# Fitting an antibody to a RelE/ParE family toxin

A surface that mixes charged and hydrophobic side chains poses a chemical problem: a binder must cover the greasy parts without stripping water from charges it cannot pair. Here that surface belongs to a type II toxin-antitoxin system RelE/ParE family toxin from Myxococcia, and the binder is an antibody Fv.

Target sequence: MTRYRILPPAKEELRNASRWYEEQREGLGHVLLDEFEERLGLALEQPQAGTIVGVTARGLPIRRHRLRRFARYSILMFVDEDGTPTVLAFSHSSRDPEHWKDRIR

Starting binder: VH: QVQLVESGPGLVQPSQSLSITCTVSGFSLTDYSVHWVRQSPGKGLEWLGVIYYSGNSFYNAAFISRLSITKDNSKSQVFFKMNSLQPNDTAVYYCDRANEYDDYLDYWGQGTLVTVSA VL: DVLMTQSPLSLPVSLGDQASISCRSSQTSELLRQGFPPEWYLQKPGQSPKLLIYKVSNRAYGVPDRFSGSGSGTDFTLKISRVEAEDLGVYYCFQNSILEDTFGGGTKLEIK

Predicted starting complex, target first:
């Protein structure tokens, strides 16, 4: 009974980011994941928060939720037609701003 | 017809390296991640790692110092290499495709038995 | 690190019995448990494991409706309403998560 969903490419991005920071300093990958969880929780409680950065093919707003300490990372998410909040990306600011477009229908 | 087929050496001597090739068909490695799982009598199923469609790999922490997973998209092959084998590494080794949308392991190879002599 | 604790390890049954298999996740965050829901796999004798249930309660293609999954919090259950001979084998729960993917220890469903 999942209250929200994380798409597989977003899971990969989280794992890659966590490993990268863990390689920089032991424990830092866990700090990233703690902030991801905190930011995601706030986003789920406030579905109108975040900057709209696009729309799905069905016109649903895609909202960006920037991390605080790891400010180059953002959670991109939308609320699907069935009401399910969906994380489609954990995006680093250095990537193509539209790298996630093929993940939505 | 989605299929994954593991090809490995069968018998490995202690402290040697294991190499297994997973040959896939019916899907592209540029679209799907491939996981590795082994099964031993004492431990059941153990997840070992994944190679993502992007080419990045992520490993179980217990294996990270001796495991490498790579691939060749044009040959439809995933390569599993594990160093410093010991007898407790005796297991059936599987490669598995992750579902594109829900990330469950929807297709499994038949497995290849690797025995590390005692 | 996430552990999946499965019980029982062995479940002897008669054909036609109801069977129930439990799995507990050690993941303490409810939010992370919701985003990475557990799955169930069946390995019949001499075969590779096959997906039975994903996202807690969804049956995979071709899985009979006598199989059902449920769960809340850290506790997840697979039920078989009437065990048939083809259901015998080892059942594994599995949790995909951010830092690791983990199988439960397995439950062998076998005839009394």
């Amino acid at each position: 009974m999942t209250r929200y969903r994380i798409l597989p490419p977003a899971k990969e991005e989280l794992r890659n980011a966590s490993r990268w920071y863990e390689e920089q300093r032991e424990g830092l990958g866990h700090v990233l994941l703690d902030e991801f969880e905190e930011r995601l929780g706030l986003a789920l409680e406030q579905p109108q928060a975040g900057t709209i950065v696009g729309v799905t093919a069905r016109g649903l707003p895609i909202r960006r939720h920037r991390l605080r300490r790891f400010a180059r990372y953002s959670i991109l998410m939308f609320v699907d037609e069935d009401g399910t909040p969906t994380v489609l990306a954990f995006s680093h600011s250095s990537r193509d701003p539209e790298h996630w477009k093929d993940r939505i229908r | 017809q989605v299929q994954l087929v593991e090809s490995g050496p069968g018998l490995v001597q202690p402290s040697q390296s294991l190499s297994i090739t997973c040959t896939v068909s019916g899907f592209s490695l540029t679209d799907y991640s491939v996981h590795w799982v082994r099964q031993s009598p004492g431990k059941g199923l153990e997840w070992l790692g994944v190679i993502y469609y992007s080419g990045n790999s992520f490993y179980n922490a217990a294996f990270i110092s001796r495991l490498s997973i790579t691939k060749d998209n044009s040959k439809s092959q995933v390569f599993f290499k594990m160093n410093s084998l010991q007898p407790n590494d005796t297991a059936v080794y599987y490669c598995d495709r992750a579902n594109e949308y829900d990330d469950y392991l929807d297709y499994w190879g038949q497995g290849t038995l690797v025995t590390v002599s005692a | 690190d996430v552990l999946m604790t499965q019980s029982p390890l062995s479940l002897p049954v008669s054909l036609g019995d109801q069977a129930s298999i439990s799995c507990r996740s050690s993941q303490t965050s409810e939010l992370l448990r919701q985003g990475f829901p557990p799955e169930w796999y069946l390995q019949k004798p001499g075969q590779s494991p096959k997906l039975l249930i994903y996202k807690v309660s969804n049956r995979a293609y071709g899985v009979p409706d006598r199989f059902s999954g449920s769960g809340s919090g850290t506790d997840f259950t697979l039920k078989i309403s009437r065990v048939e001979a083809e259901d015998l084998g080892v059942y594994y729960c599995f949790q995909n998560s951010i830092l690791e993917d983990t199988f439960g220890g397995g439950t062998k469903l076998e005839i009394k």

Residues are numbered sequentially along each chain, not by an antibody scheme. Every structure and binding outcome here is computed; nothing is measured. Each candidate is compared with the parent sequence, the best design up to that point.

## 1. Heavy-chain S57T

Heavy-chain S57, in CDR-H2, makes a backbone hydrogen bond to target R19. With S57T in place, the binder is predicted to match the parent sequence.

Threonine loses that bond and only grazes target N16, so the bond seems dispensable here. The edit is not kept.

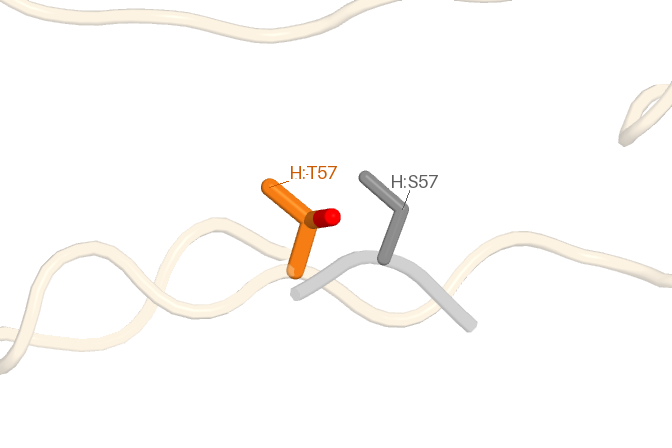
Heavy-chain S57T, with the old side chain gray and the new one orange; target residues, blue in these close-ups, are too distant to appear. The close-ups each come from a single predicted structure, whose polar contacts are dashed; the discussion ignores those that don't recur across predictions.

## 2. Heavy-chain S57G and light-chain I98D

Heavy-chain S57 bonds to target R19. Light-chain I98, in CDR-L3, packs against target L14, L33 and F36, and its backbone bonds to R15. The model suggests that these edits leave affinity lower.

Glycine makes no lasting contact, and aspartate merely brushes target K11 and R15. A charge probably suits the hydrophobic patch poorly, though neither edit is tested alone.

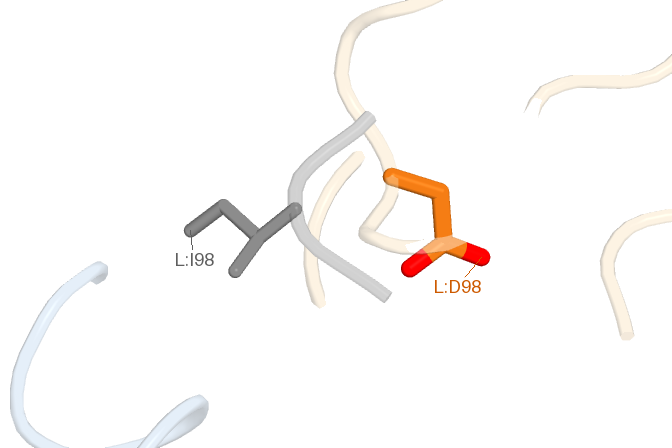
Light-chain I98D, with the old binder overlaid on the new pose and no target residue near enough to draw.

## 3. Heavy-chain Y52H and F58D

In CDR-H2, Y52 rests on target E12 and hydrogen-bonds to R15, while F58 lies against target R15 and R19. This form of the binder is predicted to grip less tightly.

Histidine keeps only the E12 contact. Aspartate forms a salt bridge with R19, but that may not repay the lost aromatic packing and hydrogen bond.

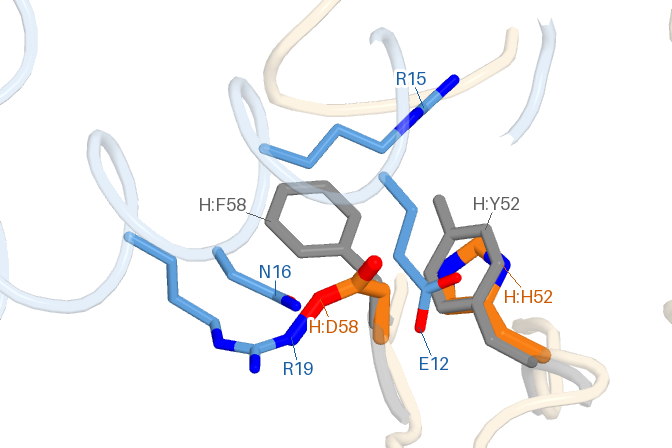
Heavy-chain Y52H and F58D beside target E12, R15, N16 and R19.

## 4. Heavy-chain N56D and D103P

Heavy-chain N56 grazes target E12 and N16. D103, in CDR-H3, packs against target P8 and forms a salt bridge with K11. Computed binding falls far below that of the parent sequence.

The model cannot place this binder reliably, so contacts offer no explanation. Proline removes a charge and constrains the loop, while the new aspartate might repel target E12.

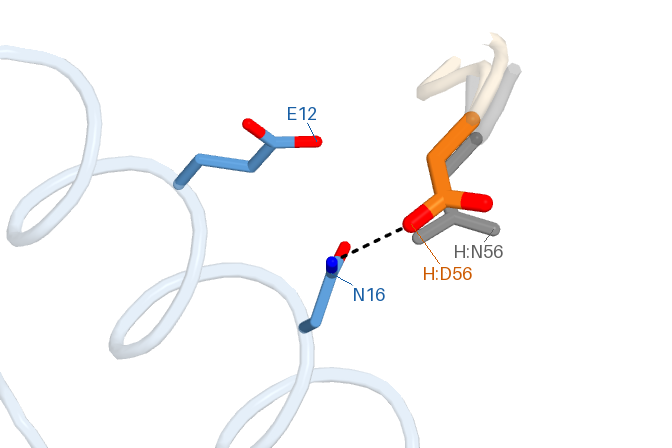
Heavy-chain N56D with target E12 and N16.

## 5. Light-chain E100Q

Light-chain E100, in CDR-L3, sits at the fringe of target R15. Built into the parent sequence, E100Q is expected to preserve binding.

Glutamine is equally peripheral, suggesting that this charge contributes little. The parent sequence stays.

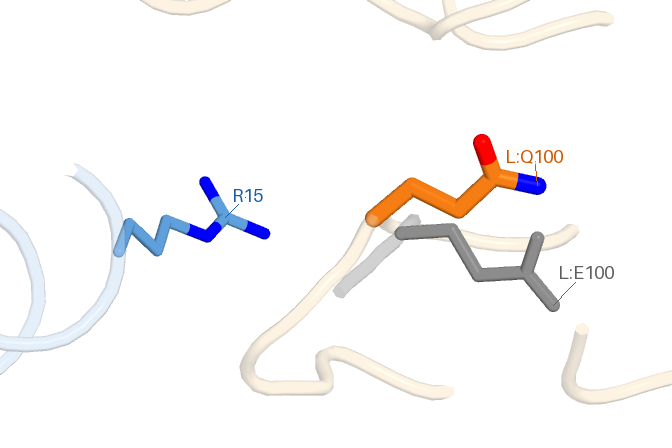
Light-chain E100Q with target R15.

## 6. Light-chain F36E

Light-chain F36, in CDR-L1, packs against target I6 and K11. With F36E in place, the modelled binder roughly equals the parent sequence.

Glutamate finds no stable partner, so the ring appears unnecessary in this pose. The edit is not carried forward.

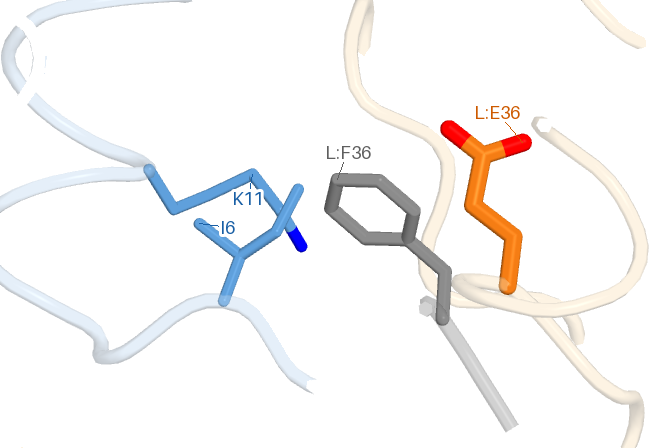
Light-chain F36E with target I6 and K11.

## 7. Light-chain G35Y

Light-chain G35 lightly touches target T2 and Y4. It would seem from the prediction that G35Y leaves affinity lower.

Tyrosine packs along target Y4, R5 and I6 and bonds to the I6 backbone. These gains do not explain the decline; perhaps the loop needs glycine's conformational freedom.

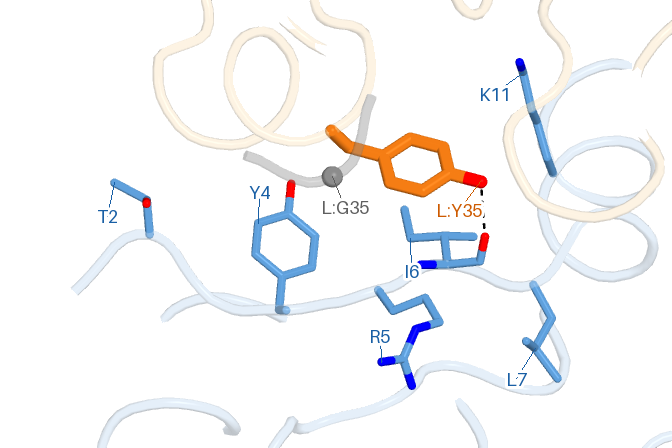
Light-chain G35Y with target T2, Y4, R5, I6, L7 and K11.

## 8. Heavy-chain F58L and light-chain G35L

Heavy-chain F58 covers target R15 and R19, and light-chain G35 skims target T2 and Y4. The doubly edited binder has a weaker predicted grip.

The pose shifts. Heavy-chain L58 still meets both arginines, while light-chain L35 packs against target I6 and makes a backbone bond to K11. The result fits a preference for glycine at 35, although losing the ring at 58 could also matter.

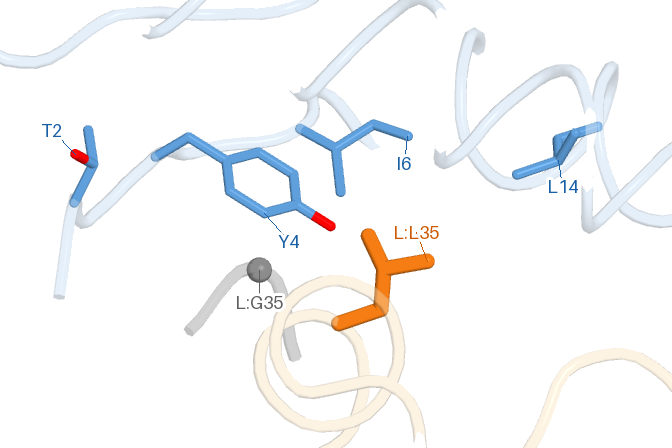
Light-chain G35L with target T2, Y4, I6 and L14.

## 9. Heavy-chain D102F and light-chain L32R

Heavy-chain D102 has no lasting target contact; light-chain L32 leans on target E37. Predicted binding is level with the parent sequence.

Phenylalanine just reaches target R5. Arginine packs against target L33 and E37 and forms salt bridges with D34 and E37, whose benefit may be offset by the cost of shedding water. Neither edit is kept.

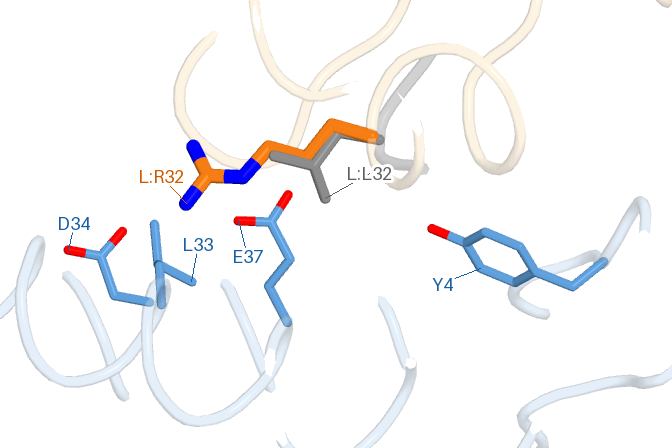
Light-chain L32R with target Y4, L33, D34 and E37.

## 10. Heavy-chain F58R and Y101N

Heavy-chain F58 packs against target R15 and R19, while Y101, in CDR-H3, grazes target P8. Together, these edits are predicted to loosen binding greatly.

The new arginine brings positive charge close to both target arginines, and asparagine only skims target L7 and P8. Heavy-chain D103 also loses its salt bridge to target K11. Repulsion is a likely contributor, though its share is not isolated.

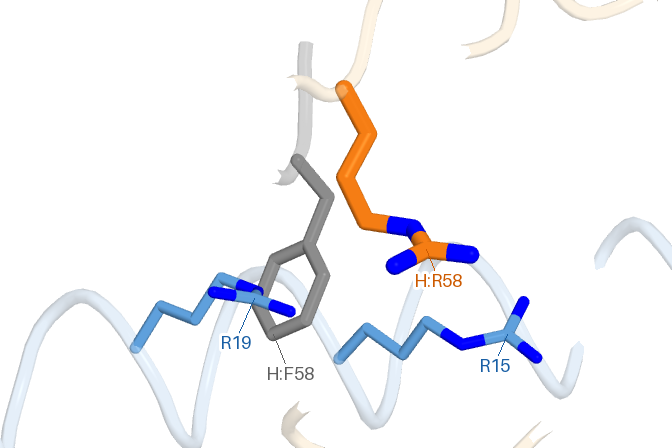
Heavy-chain F58R with target R15 and R19.

## 11. Light-chain L99Y

Light-chain L99, in CDR-L3, contacts target L33. With L99Y in place, the binder is predicted to outbind the parent sequence.

Tyrosine packs against both target H30 and L33, plausibly because its ring covers more of the helix. Light-chain G35 also gains a backbone bond to target Y4. This candidate becomes the parent sequence.

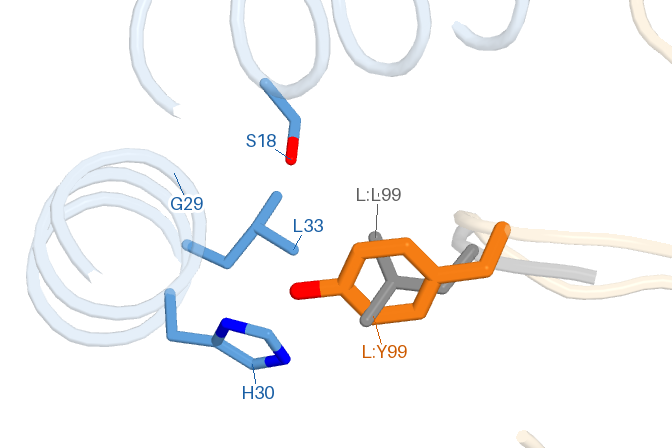
Light-chain L99Y with target S18, G29, H30 and L33.

## 12. Light-chain I98V and E100T

Light-chain I98 now packs against target L14, R15 and L33, with a backbone bond to R15, which E100 only brushes. These edits appear to leave computed affinity higher.

The pose shifts: valine settles against target L33, F36 and E37, and light-chain Y99 gains a hydrogen bond to target D34. Threonine stays at the fringe of R15. A smaller hydrophobic residue may let the loop seat better, but the credit belongs to the pair, and both are carried forward.

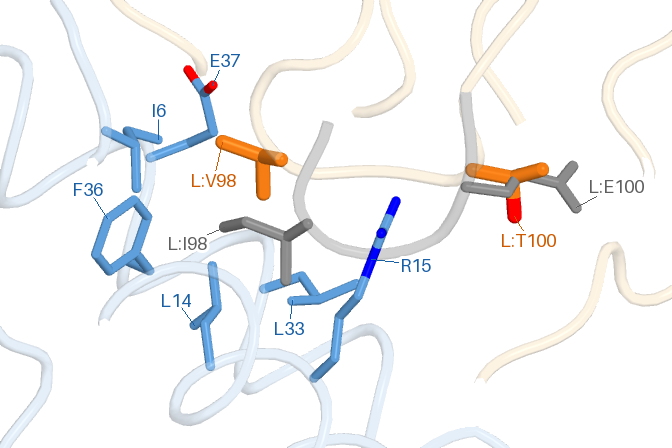
Light-chain I98V and E100T, with the old binder overlaid on the new pose, near target I6, L14, R15, L33, F36 and E37.

## 13. Heavy-chain F58W and N99R

Heavy-chain F58 now spans target R15, N16 and R19; heavy-chain N99 grazes target P8. This form is predicted to grip far less tightly.

Tryptophan meets the same residues, and arginine finds no stable partner. The pose shifts, and heavy-chain N56 and S57 lose their hydrogen bonds to the target. The larger ring may displace CDR-H2, or the added charge may unsettle CDR-H3.

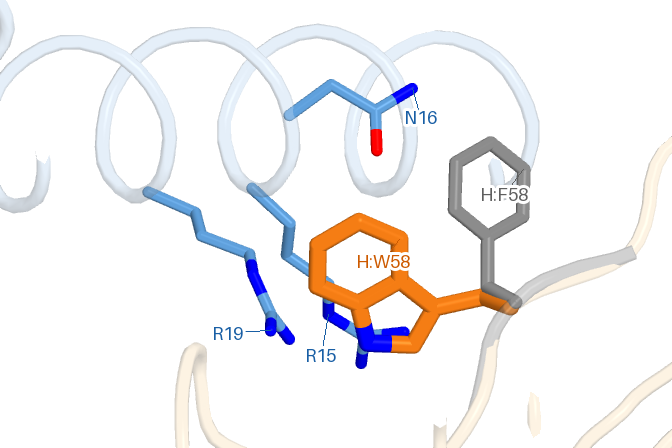
Heavy-chain F58W, with the old binder overlaid on the new pose, beside target R15, N16 and R19.

## 14. Light-chain L32H and N58D

Light-chain L32 now only brushes target E37, and N58, in CDR-L2, grazes target R3. Predicted binding rises above that of the parent sequence.

Histidine remains peripheral, whereas aspartate forms a salt bridge with R3. Nearby, light-chain K55 gains a salt bridge to target D82 and a backbone bond to R3, despite approaching its like charge. This network is a plausible cause, though neither edit is isolated. Both enter the parent sequence.

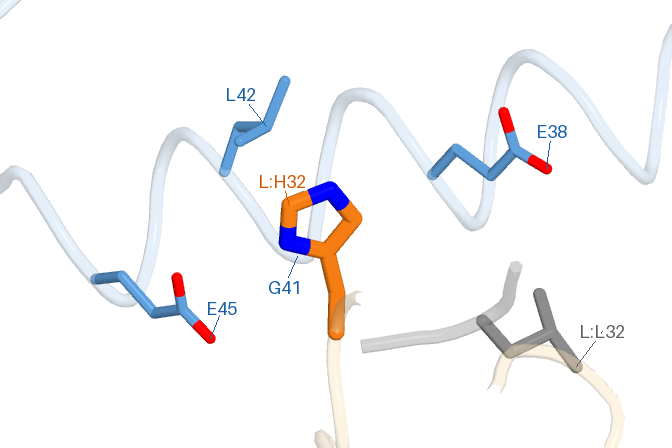
Light-chain L32H, with the old binder overlaid on the new pose, near target E38, G41, L42 and E45.

## 15. Heavy-chain S54G and light-chain F36L

Heavy-chain S54 hydrogen-bonds to target E12, and light-chain F36 now packs against target E37. Introduced together, the edits loosen modelled binding.

Glycine loses its contact, leucine only skims target Y4, and light-chain G35 loses its backbone bond to Y4. The missing serine hydroxyl may matter, as may the ring, which was dispensable in candidate 6 but has since changed partners.

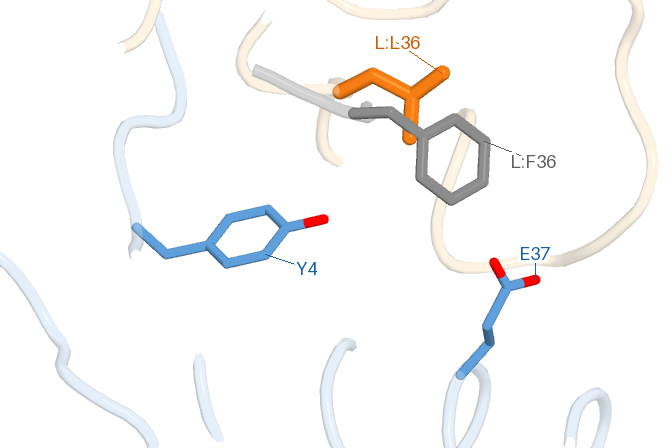
Light-chain F36L with target Y4 and E37.

## 16. Light-chain Q34S and S57Q

Light-chain Q34 packs against target G41 and L44, and light-chain S57 hydrogen-bonds to target R3. With both edits, the binder is expected to match the parent sequence.

The new serine contacts target Y4, E37 and L40 and hydrogen-bonds to E37, while glutamine packs against R3 without the old bond. Gains and losses seem to balance, and the parent sequence stands.

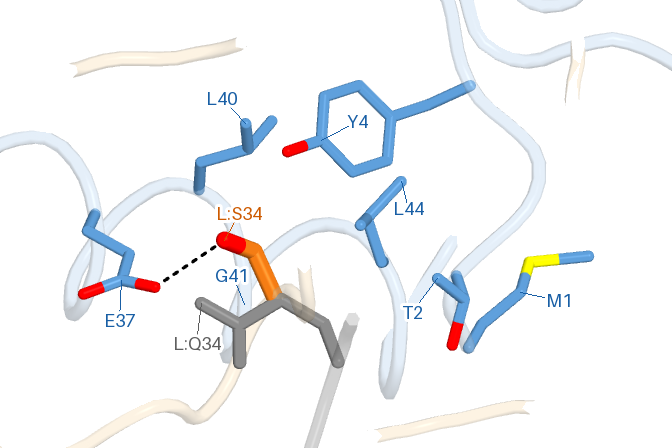
Light-chain Q34S with target M1, T2, Y4, E37, L40, G41 and L44.

## 17. Heavy-chain Y101I and light-chain T28I

Heavy-chain Y101 now packs against target R5 and L7 and hydrogen-bonds to D80. Light-chain T28 has no lasting contact. The prediction suggests that these edits leave affinity lower.

Heavy-chain I101 keeps only R5, and light-chain I28 just reaches target D34. Losing tyrosine's reach and hydroxyl probably contributes, though the edits are not separated.

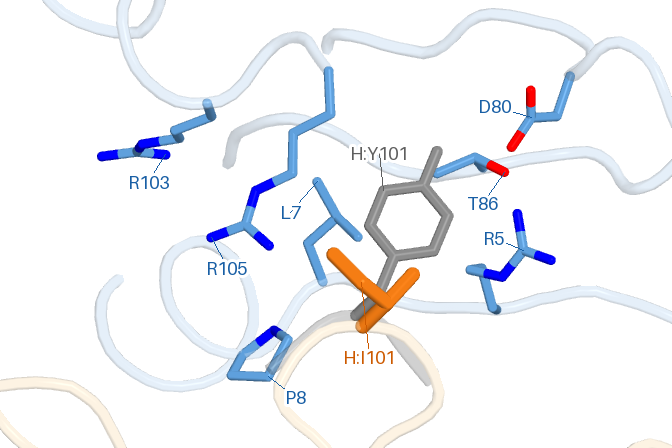
Heavy-chain Y101I with target R5, L7, P8, D80, T86, R103 and R105.

## What this target wants

The best design is candidate 14, carrying light-chain L32H, N58D, I98V, L99Y and E100T. Its interface is confidently modelled, and its predicted binding far exceeds that of the starting binder.

Final binder: VH: QVQLVESGPGLVQPSQSLSITCTVSGFSLTDYSVHWVRQSPGKGLEWLGVIYYSGNSFYNAAFISRLSITKDNSKSQVFFKMNSLQPNDTAVYYCDRANEYDDYLDYWGQGTLVTVSA VL: DVLMTQSPLSLPVSLGDQASISCRSSQTSELHRQGFPPEWYLQKPGQSPKLLIYKVSDRAYGVPDRFSGSGSGTDFTLKISRVEAEDLGVYYCFQNSVYTDTFGGGTKLEIK

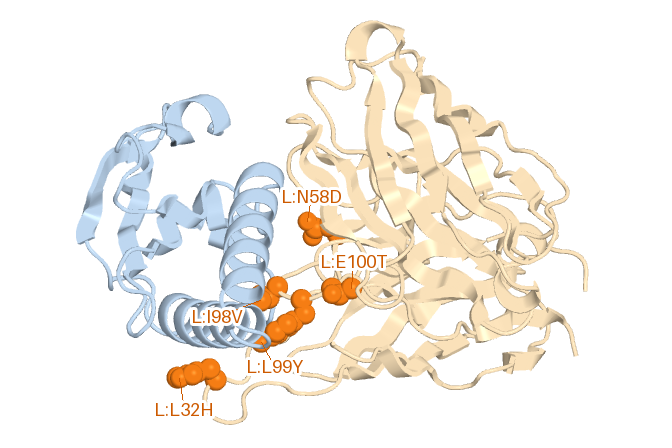
The final complex, with the target pale blue, the binder pale orange and the side chains that differ from the start as orange spheres.

On the light chain, the predictions favor a compact hydrophobic residue at 98 against target L33 and F36, and tyrosine at 99 across target H30 and L33; only that tyrosine shows a gain on its own. They also favor glycine at 35 beside target Y4, and designs with aspartates at 58 and 101, pairing respectively with target R3 and with K11 and R15.

On the heavy chain, they favor retaining Y52 and F58 over target E12, R15 and R19, the hydrogen-bonding S54 and N56 alongside, Y101 against target R5, L7 and D80, and D103 against target P8. This evidence comes from paired edits and final contacts, so individual contributions remain uncertain.

The predictions argue against charge at light-chain 98, bulk at light-chain 35, and replacing heavy-chain F58, particularly with a positive residue. Extra contacts alone are a poor guide: several candidates add hydrogen bonds or salt bridges with no predicted gain.